Redesigning a nanobody loop by loop against a bacterial sorting domain

The target is a secretion system C-terminal sorting domain-containing protein from the bacterium Tannerella serpentiformis, and the sequence used here may be only one domain of it. Domains of this family typically mark proteins for export by the type IX secretion system.

Target sequence: MLRGASEDQIDQTAPQLEAASIRVWAHEGVLYIESDRRTRAEVYTRSGALYKRIDVAEGQTREPLAEGFYVVVIDGKTHKVVVK

The binder is a nanobody, a single antibody domain that usually grips its target with three loops, CDR1, CDR2 and CDR3.

Starting nanobody: QVQLQESGGGLVQAGGSLRLSCAASGRTSSIHAMGWFRQAPGKEREFVATISFIIDITYYTDSVKGRFTISRDNAKNTVYLQMNSLKPDDTAVYYCAALVNPYRSQYRVSSFDYWGQGTQVTVSS

Computed backbone of the complex, before any changes:
Amino acid sequence: MLRGASEDQIDQTAPQLEAASIRVWAHEGVLYIESDRRTRAEVYTRSGALYKRIDVAEGQTREPLAEGFYVVVIDGKTHKVVVK
Amino acid sequence: QVQLQESGGGLVQAGGSLRLSCAASGRTSSIHAMGWFRQAPGKEREFVATISFIIDITYYTDSVKGRFTISRDNAKNTVYLQMNSLKPDDTAVYYCAALVNPYRSQYRVSSFDYWGQGTQVTVSS
């Protein structure tokens, strides 16, 4: 194997484009999600409890949230966010 | 629906270590968190350590922080509790528990739906 790690053997500069198109951040009491597709987000509190589910459209989604630490799960990936 | 089997308890001298294991079977895909609770004679069952299967966050009760480590083997549906620097006050029956209701906190006894039979940990002075 030395073709070893898949990324090492195929360092195609573009093979990751279709996989990485979701961004999550917070600003002034609002959670923002930018997505290249329709999907669903689950917002968890620091207690590990599901707080809410958000329908995410293609483009930017805005969701006001109370101040706190959250983990947003989209397509099986986690995003840690602090809402102030 | 979910069955939990603990192992690894026993008698150990103060300062020693034990590793508890909990294997889950049945409808394991419904599990959102697993962890360990303990009950000493005459006391209420209390939270020790839990790990979320969804957001991968661990929680520990204050008295075990720095001494106990919870970890997970996803491939085996097994959760471990490494207990180091054990003290006589750690003596208790340790229960594995699983949480399936996603709206519940992972560090409260009342949140957990399934329980193992318990394994005795005895720490002698």

Residues are numbered sequentially along each chain, not by an antibody scheme. Every structure and every outcome below is computed, not measured, and only experiments could confirm the binding effects.

The site on the target combines two surfaces. Strands supply Y44, F69, V71 and V73, a largely greasy patch, with R53, T78 and K80 adding polar and charged groups. A loop, R46 to L50, offers small residues and exposed backbone. In the starting model, the binder's CDR2 places I54 on Y44 and I55 on Y44 and V71, while the Y59 side chain hydrogen-bonds to the backbone of R46 and G48. In CDR3, P102 and Q106 pair backbone to backbone with L50 and S47. Y103 packs on L50 and hydrogen-bonds to R53, and Y107 rests on S47.

Each mutant below is built on the template, the best design so far, and compared with it.

1. The first mutant carries T58P in CDR2 with L99S and S105L in CDR3, and its predicted binding is weaker. In the template, T58 and L99 have no steady contact with the target, and S105 only grazes S47 and A49. With all three edits, the model no longer places the binder reliably, so there are no new contacts to interpret. Proline stiffens a backbone and leucine is much bulkier than serine, so either could plausibly disturb a loop, but the trio cannot be separated. The starting design remains the template.

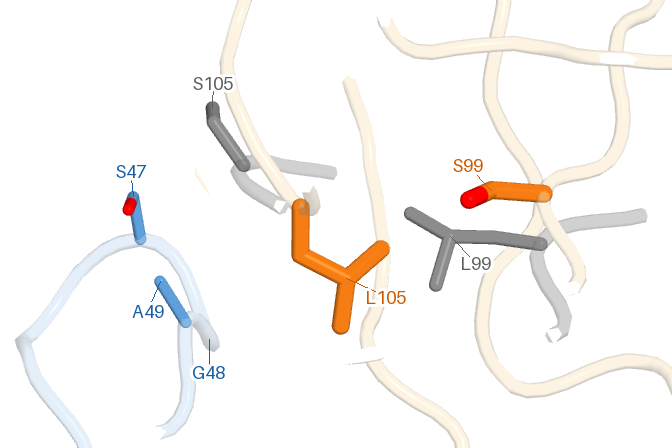
Edits S105L and L99S near target residues S47, G48 and A49, with the old side chains gray, the new ones orange and the target's residues blue. In every panel, a dashed line is a polar contact in that particular model; some don't hold up in repeat predictions, and the text doesn't count them.

2. Next come F53P in CDR2 and Y103S in CDR3, and the modelled interface deteriorates badly. F53 makes no steady contact, but Y103 packs on the target's L50 and hydrogen-bonds to R53. The mutant has no dependable pose. Serine lacks the aromatic ring that covers L50, which probably contributes, though F53P may share the blame. The template is unchanged.

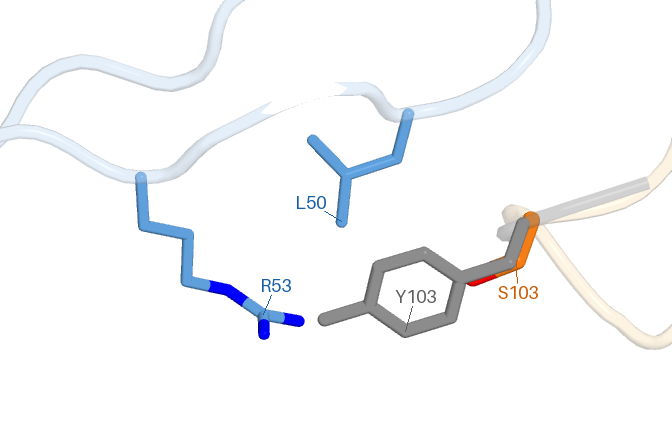
Edit Y103S beside target residues L50 and R53.

3. This mutant has a single edit in CDR3, Q106→T, and predicted binding is stronger. Q106 pairs with S47 through its backbone alone. T106 keeps that pairing, adds a side-chain hydrogen bond to the backbone of S47, and packs on G48. A short side chain with a hydroxyl seems well suited to this tight, polar stretch of loop. T106 joins the template.

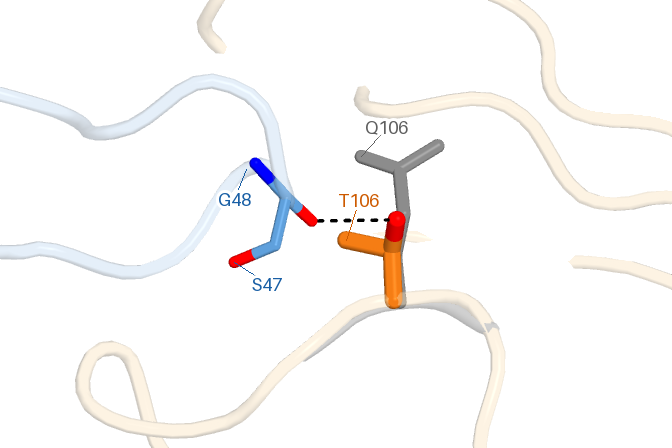
Edit Q106T beside target residues S47 and G48.

4. Here I55→V in CDR2 is paired with Y103→E in CDR3, and the predicted binding is far weaker. Before the edits, I55 packs on Y44 and V71, while Y103 covers L50 and bonds to R53. Afterward the model offers no trustworthy arrangement. Glutamate could in principle attract the positive R53, but it has no ring to lay on L50, a likely weakness. The pair alone cannot show how much I55V matters. The template stays as it was.

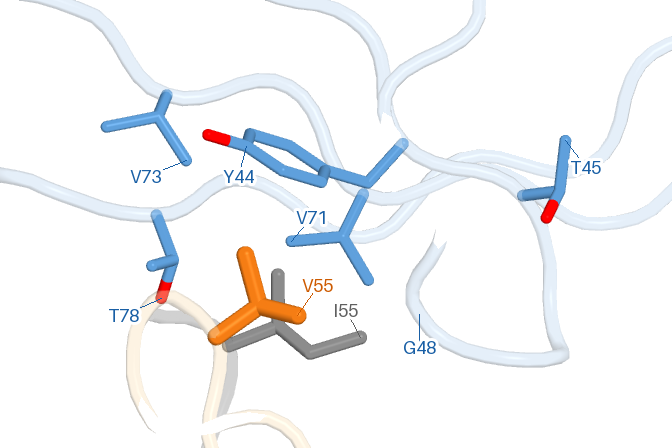
Edit I55V among target residues Y44, T45, G48, V71, V73 and T78.

5. I55→V is now made by itself, and the modelled interface is again much worse. Yet V55 still packs on Y44 and V71, just as I55 does. Valine is one carbon smaller, so it may fill the greasy patch less fully, but the listed contacts do not explain so large a drop. I55 stays in the template.

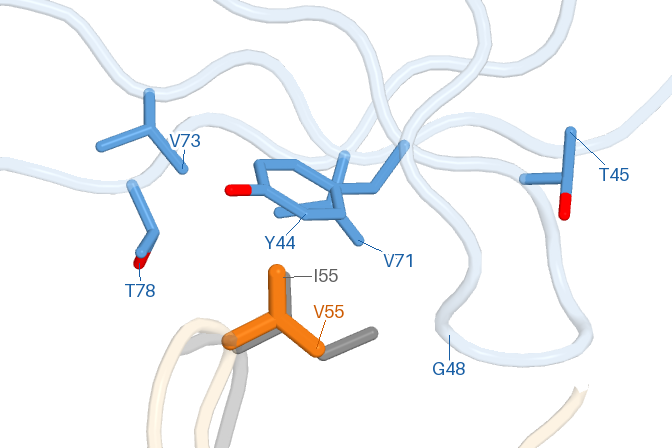
Edit I55V, made alone, among target residues Y44, T45, G48, V71, V73 and T78.

6. Three edits arrive together, H32→Q in CDR1 with S52→N and I57→L in CDR2, and predicted binding improves. Q32 grazes Y44 much as H32 does. S52 touches nothing steadily, whereas the N52 side chain hydrogen-bonds to the backbone of G48. L57 keeps the light contact of I57 with F69 and V71 and also reaches K80. The new bond from N52 is the clearest change and a plausible source of the gain, but no mutant isolates it. All three edits enter the template.

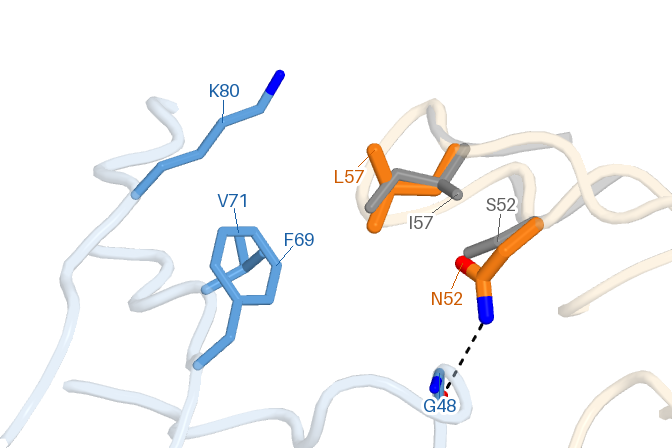
Edits I57L and S52N near target residues G48, F69, V71 and K80.

7. This mutant combines F53→W and I54→V in CDR2 with S105→N in CDR3, and the modelled interface deteriorates sharply. Of the three original residues, only I54 has firm contact, packing on Y44; S105 brushes S47 and A49, and F53 touches nothing steadily. The model loses its confident placement. Tryptophan and asparagine are both larger than what they replace, so crowding is possible, but the contacts do not identify a culprit. The template is kept.

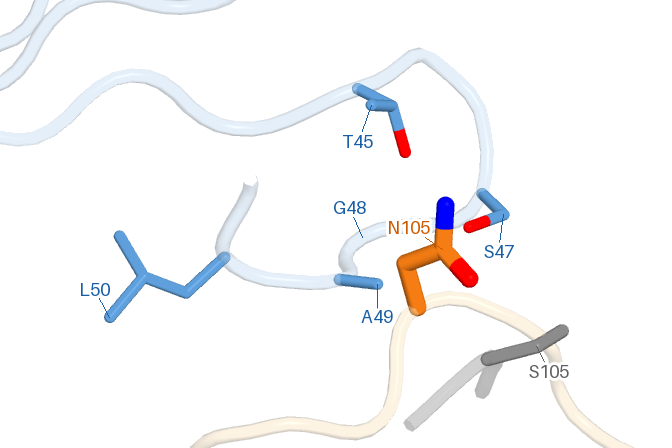
Edit S105N, laid onto the earlier design's pose, near target residues T45, S47, G48, A49 and L50.

8. I55→V and Y103→E return, now with S105→N, and predicted binding is far weaker. The template's contacts from I55 to Y44 and V71, and from Y103 to L50 and R53, can no longer be modelled with confidence. As before, glutamate cannot replace the aromatic surface of Y103, which may be part of the problem; the shares of the other two edits stay unresolved. Nothing is carried forward.

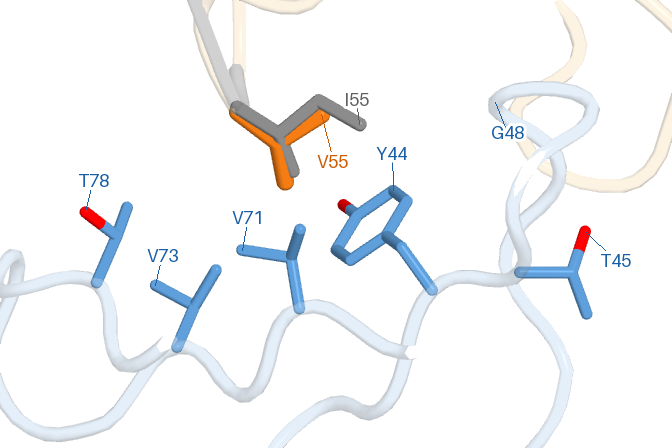
Edit I55V, from the mutant with Y103E and S105N, near target residues Y44, T45, G48, V71, V73 and T78.

9. I55→V is tried once more, this time beside R108→D in CDR3, and predicted binding is stronger. V55 packs on Y44 and V71 as I55 does, and position 108 has no steady contact either before or after. The contacts therefore do not explain the gain. One possibility is longer-range charge: the target's site holds R46, R53 and K80, which should tolerate a negative aspartate better than a positive arginine. Both edits join the template, which now also differs from the one in paragraph 5 at positions 32, 52 and 57.

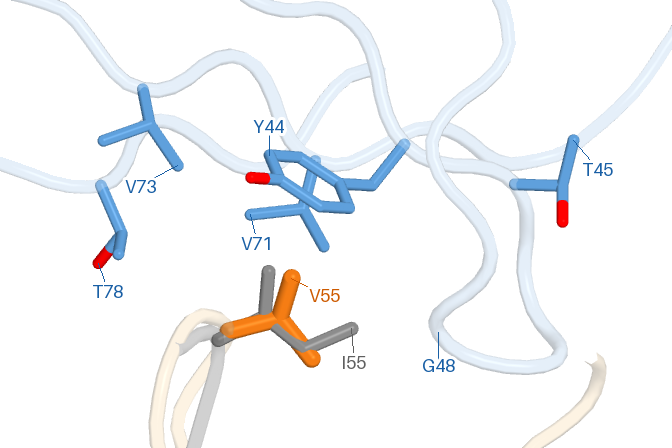
Edit I55V, from the mutant with R108D, near target residues Y44, T45, G48, V71, V73 and T78.

10. S105→D in CDR3 is made alone, and the modelled interface is worse. On paper it gains contact: S105 only skims S47 and A49, while D105 hydrogen-bonds to S47 and packs on it. The contacts do not account for the loss. A charged side chain may pay a price for being buried here that one bond does not repay. S105 stays.

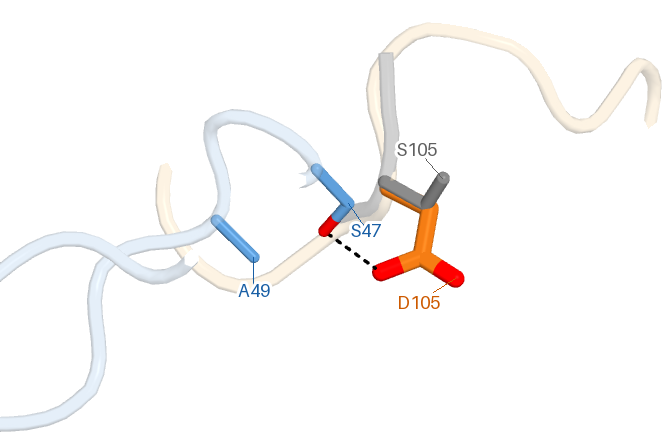
Edit S105D beside target residues S47 and A49.

11. Y59→F in CDR2 and Y107→L in CDR3 are changed together, and predicted binding falls steeply. The Y59 side chain hydrogen-bonds to the backbone of R46 and G48 and packs on S47, where Y107 also rests. The mutant yields no reliable pose. Phenylalanine has no hydroxyl, so it cannot make those two hydrogen bonds, a probable part of the loss, though Y107L is not separated from it. Both tyrosines remain in the template.

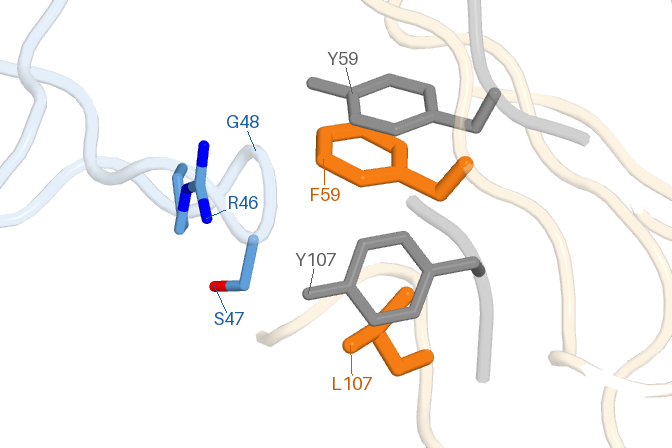
Edits Y59F and Y107L near target residues R46, S47 and G48.

12. L57→Q in CDR2 joins P102→I and S105→Q in CDR3, and the modelled interface is far worse. L57 lightly touches R46, F69, V71 and K80, P102 packs on L50 and pairs with its backbone, and S105 brushes S47 and A49. None of this survives in a confident model. A polar glutamine is a doubtful partner for F69 and V71, but any of the three edits could be responsible. The template holds.

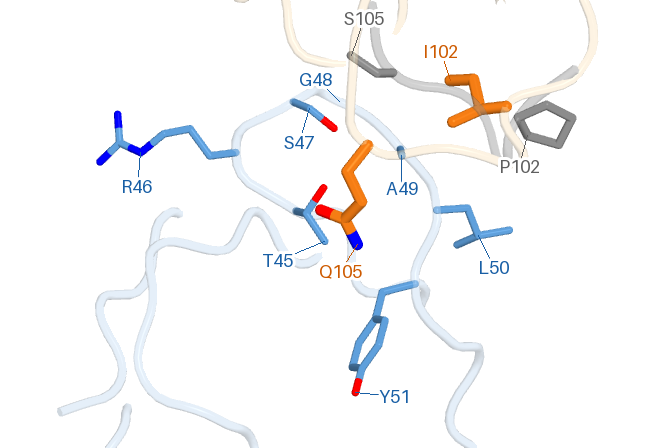
Edits P102I and S105Q, laid onto the earlier design's pose, near target residues T45, R46, S47, G48, A49, L50 and Y51.

13. N52→D and L57→V in CDR2 are combined with Y103→W in CDR3, and predicted binding is much weaker. The template's N52 bonds to the backbone of G48, L57 makes its light contacts, and Y103 holds L50 and R53. The model cannot place the mutant convincingly. Tryptophan keeps an aromatic surface but is larger and lacks tyrosine's hydroxyl, so it may fit less well between L50 and R53. The effects remain entangled, and the template does not change.

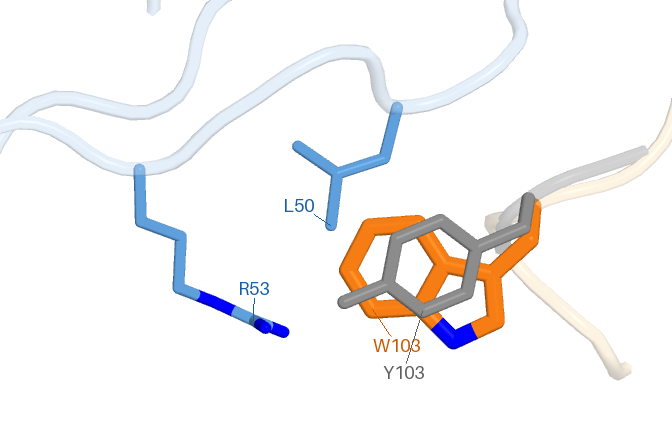
Edit Y103W, laid onto the earlier design's pose, beside target residues L50 and R53.

14. I54→V in CDR2 is tested alone, and predicted binding is essentially unchanged. V54 packs on Y44, as I54 does. Both side chains are greasy and branched, so the small trim appears to be tolerated. With no gain, I54 stays in the template.

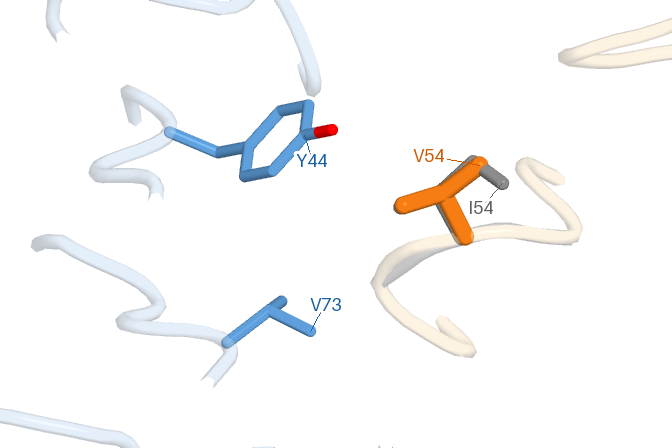
Edit I54V beside target residues Y44 and V73.

15. S105→L in CDR3 is made alone, and the modelled interface deteriorates greatly. The whole pose shifts. L105 packs on Y51, N52 and L57 pack on G48, and the Y107 side chain bonds to the backbone of G48. In exchange, Y59 loses its bonds to R46 and G48, and P102 loses its backbone pairing with L50. Leucine's bulk is probably too much for the original fit. S105 is retained.

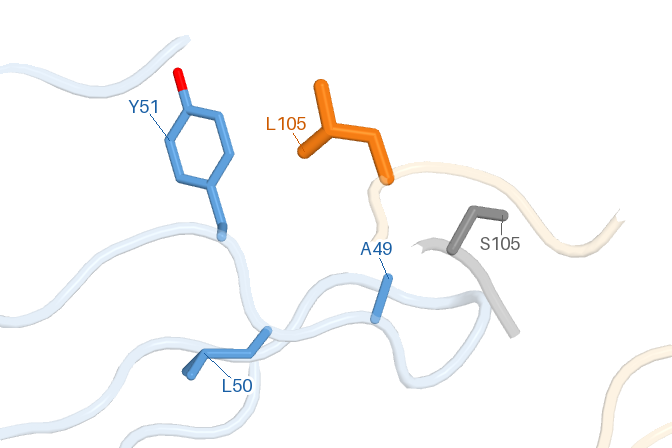
Edit S105L, with the old binder laid onto the new pose, near target residues A49, L50 and Y51.

16. L57→D in CDR2 is another single edit, and predicted binding is far weaker. L57 lies lightly against R46, F69, V71 and K80; with D57 no dependable pose emerges. Although R46 and K80 are positive, a charged aspartate is likely a poor neighbor for greasy F69 and V71. The template keeps L57.

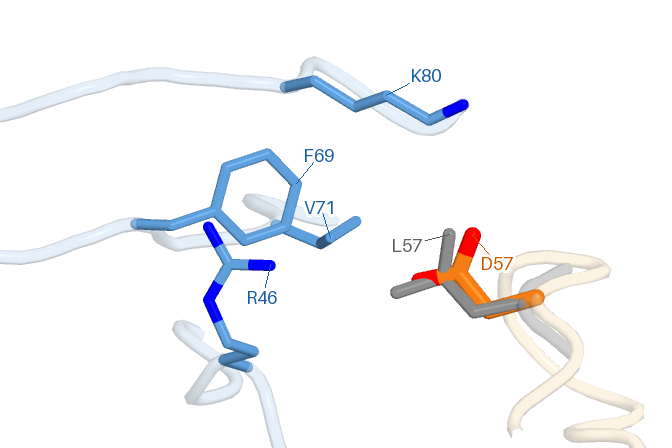
Edit L57D, laid onto the earlier design's pose, near target residues R46, F69, V71 and K80.

The best design is therefore the mutant from paragraph 9, carrying H32Q, S52N, I55V, I57L, Q106T and R108D. Its predicted binding is far stronger than the starting design's, and its modelled interface is confident.

Final nanobody: QVQLQESGGGLVQAGGSLRLSCAASGRTSSIQAMGWFRQAPGKEREFVATINFIVDLTYYTDSVKGRFTISRDNAKNTVYLQMNSLKPDDTAVYYCAALVNPYRSTYDVSSFDYWGQGTQVTVSS

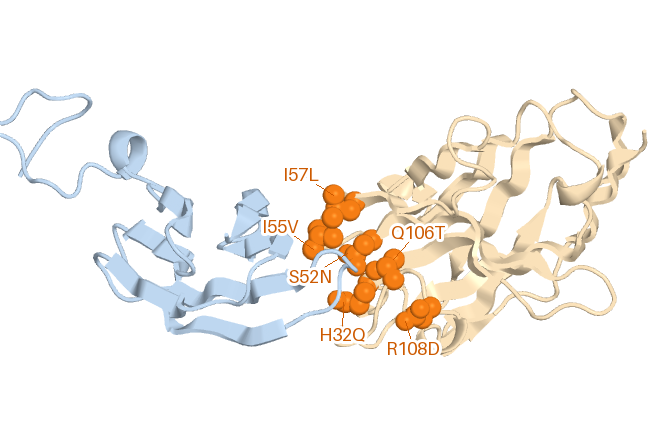
The whole final complex, with the target pale blue, the binder pale orange and the side chains that differ from the start shown as orange spheres.

What does this target want from a binder? The predictions favor greasy CDR2 side chains over Y44 and V71. Position 54 accepts isoleucine or valine, while valine at 55 depends on its context: it fails alone in an earlier template and succeeds alongside R108D in a later one. Position 57 favors leucine near F69 and V71, and aspartate there is best avoided. Around the loop from R46 to L50, the models favor side chains that bond to exposed backbone: Y59, T106 and probably N52. Y103 looks valuable for joining L50 and R53, since serine, glutamate and tryptophan all appear in failed mutants, though never alone. P102 and Y107 are worth keeping on similar, unseparated evidence. Position 105 should stay a small serine, because aspartate and leucine each do worse alone, even when they add contacts. A new contact is no guarantee of stronger predicted binding.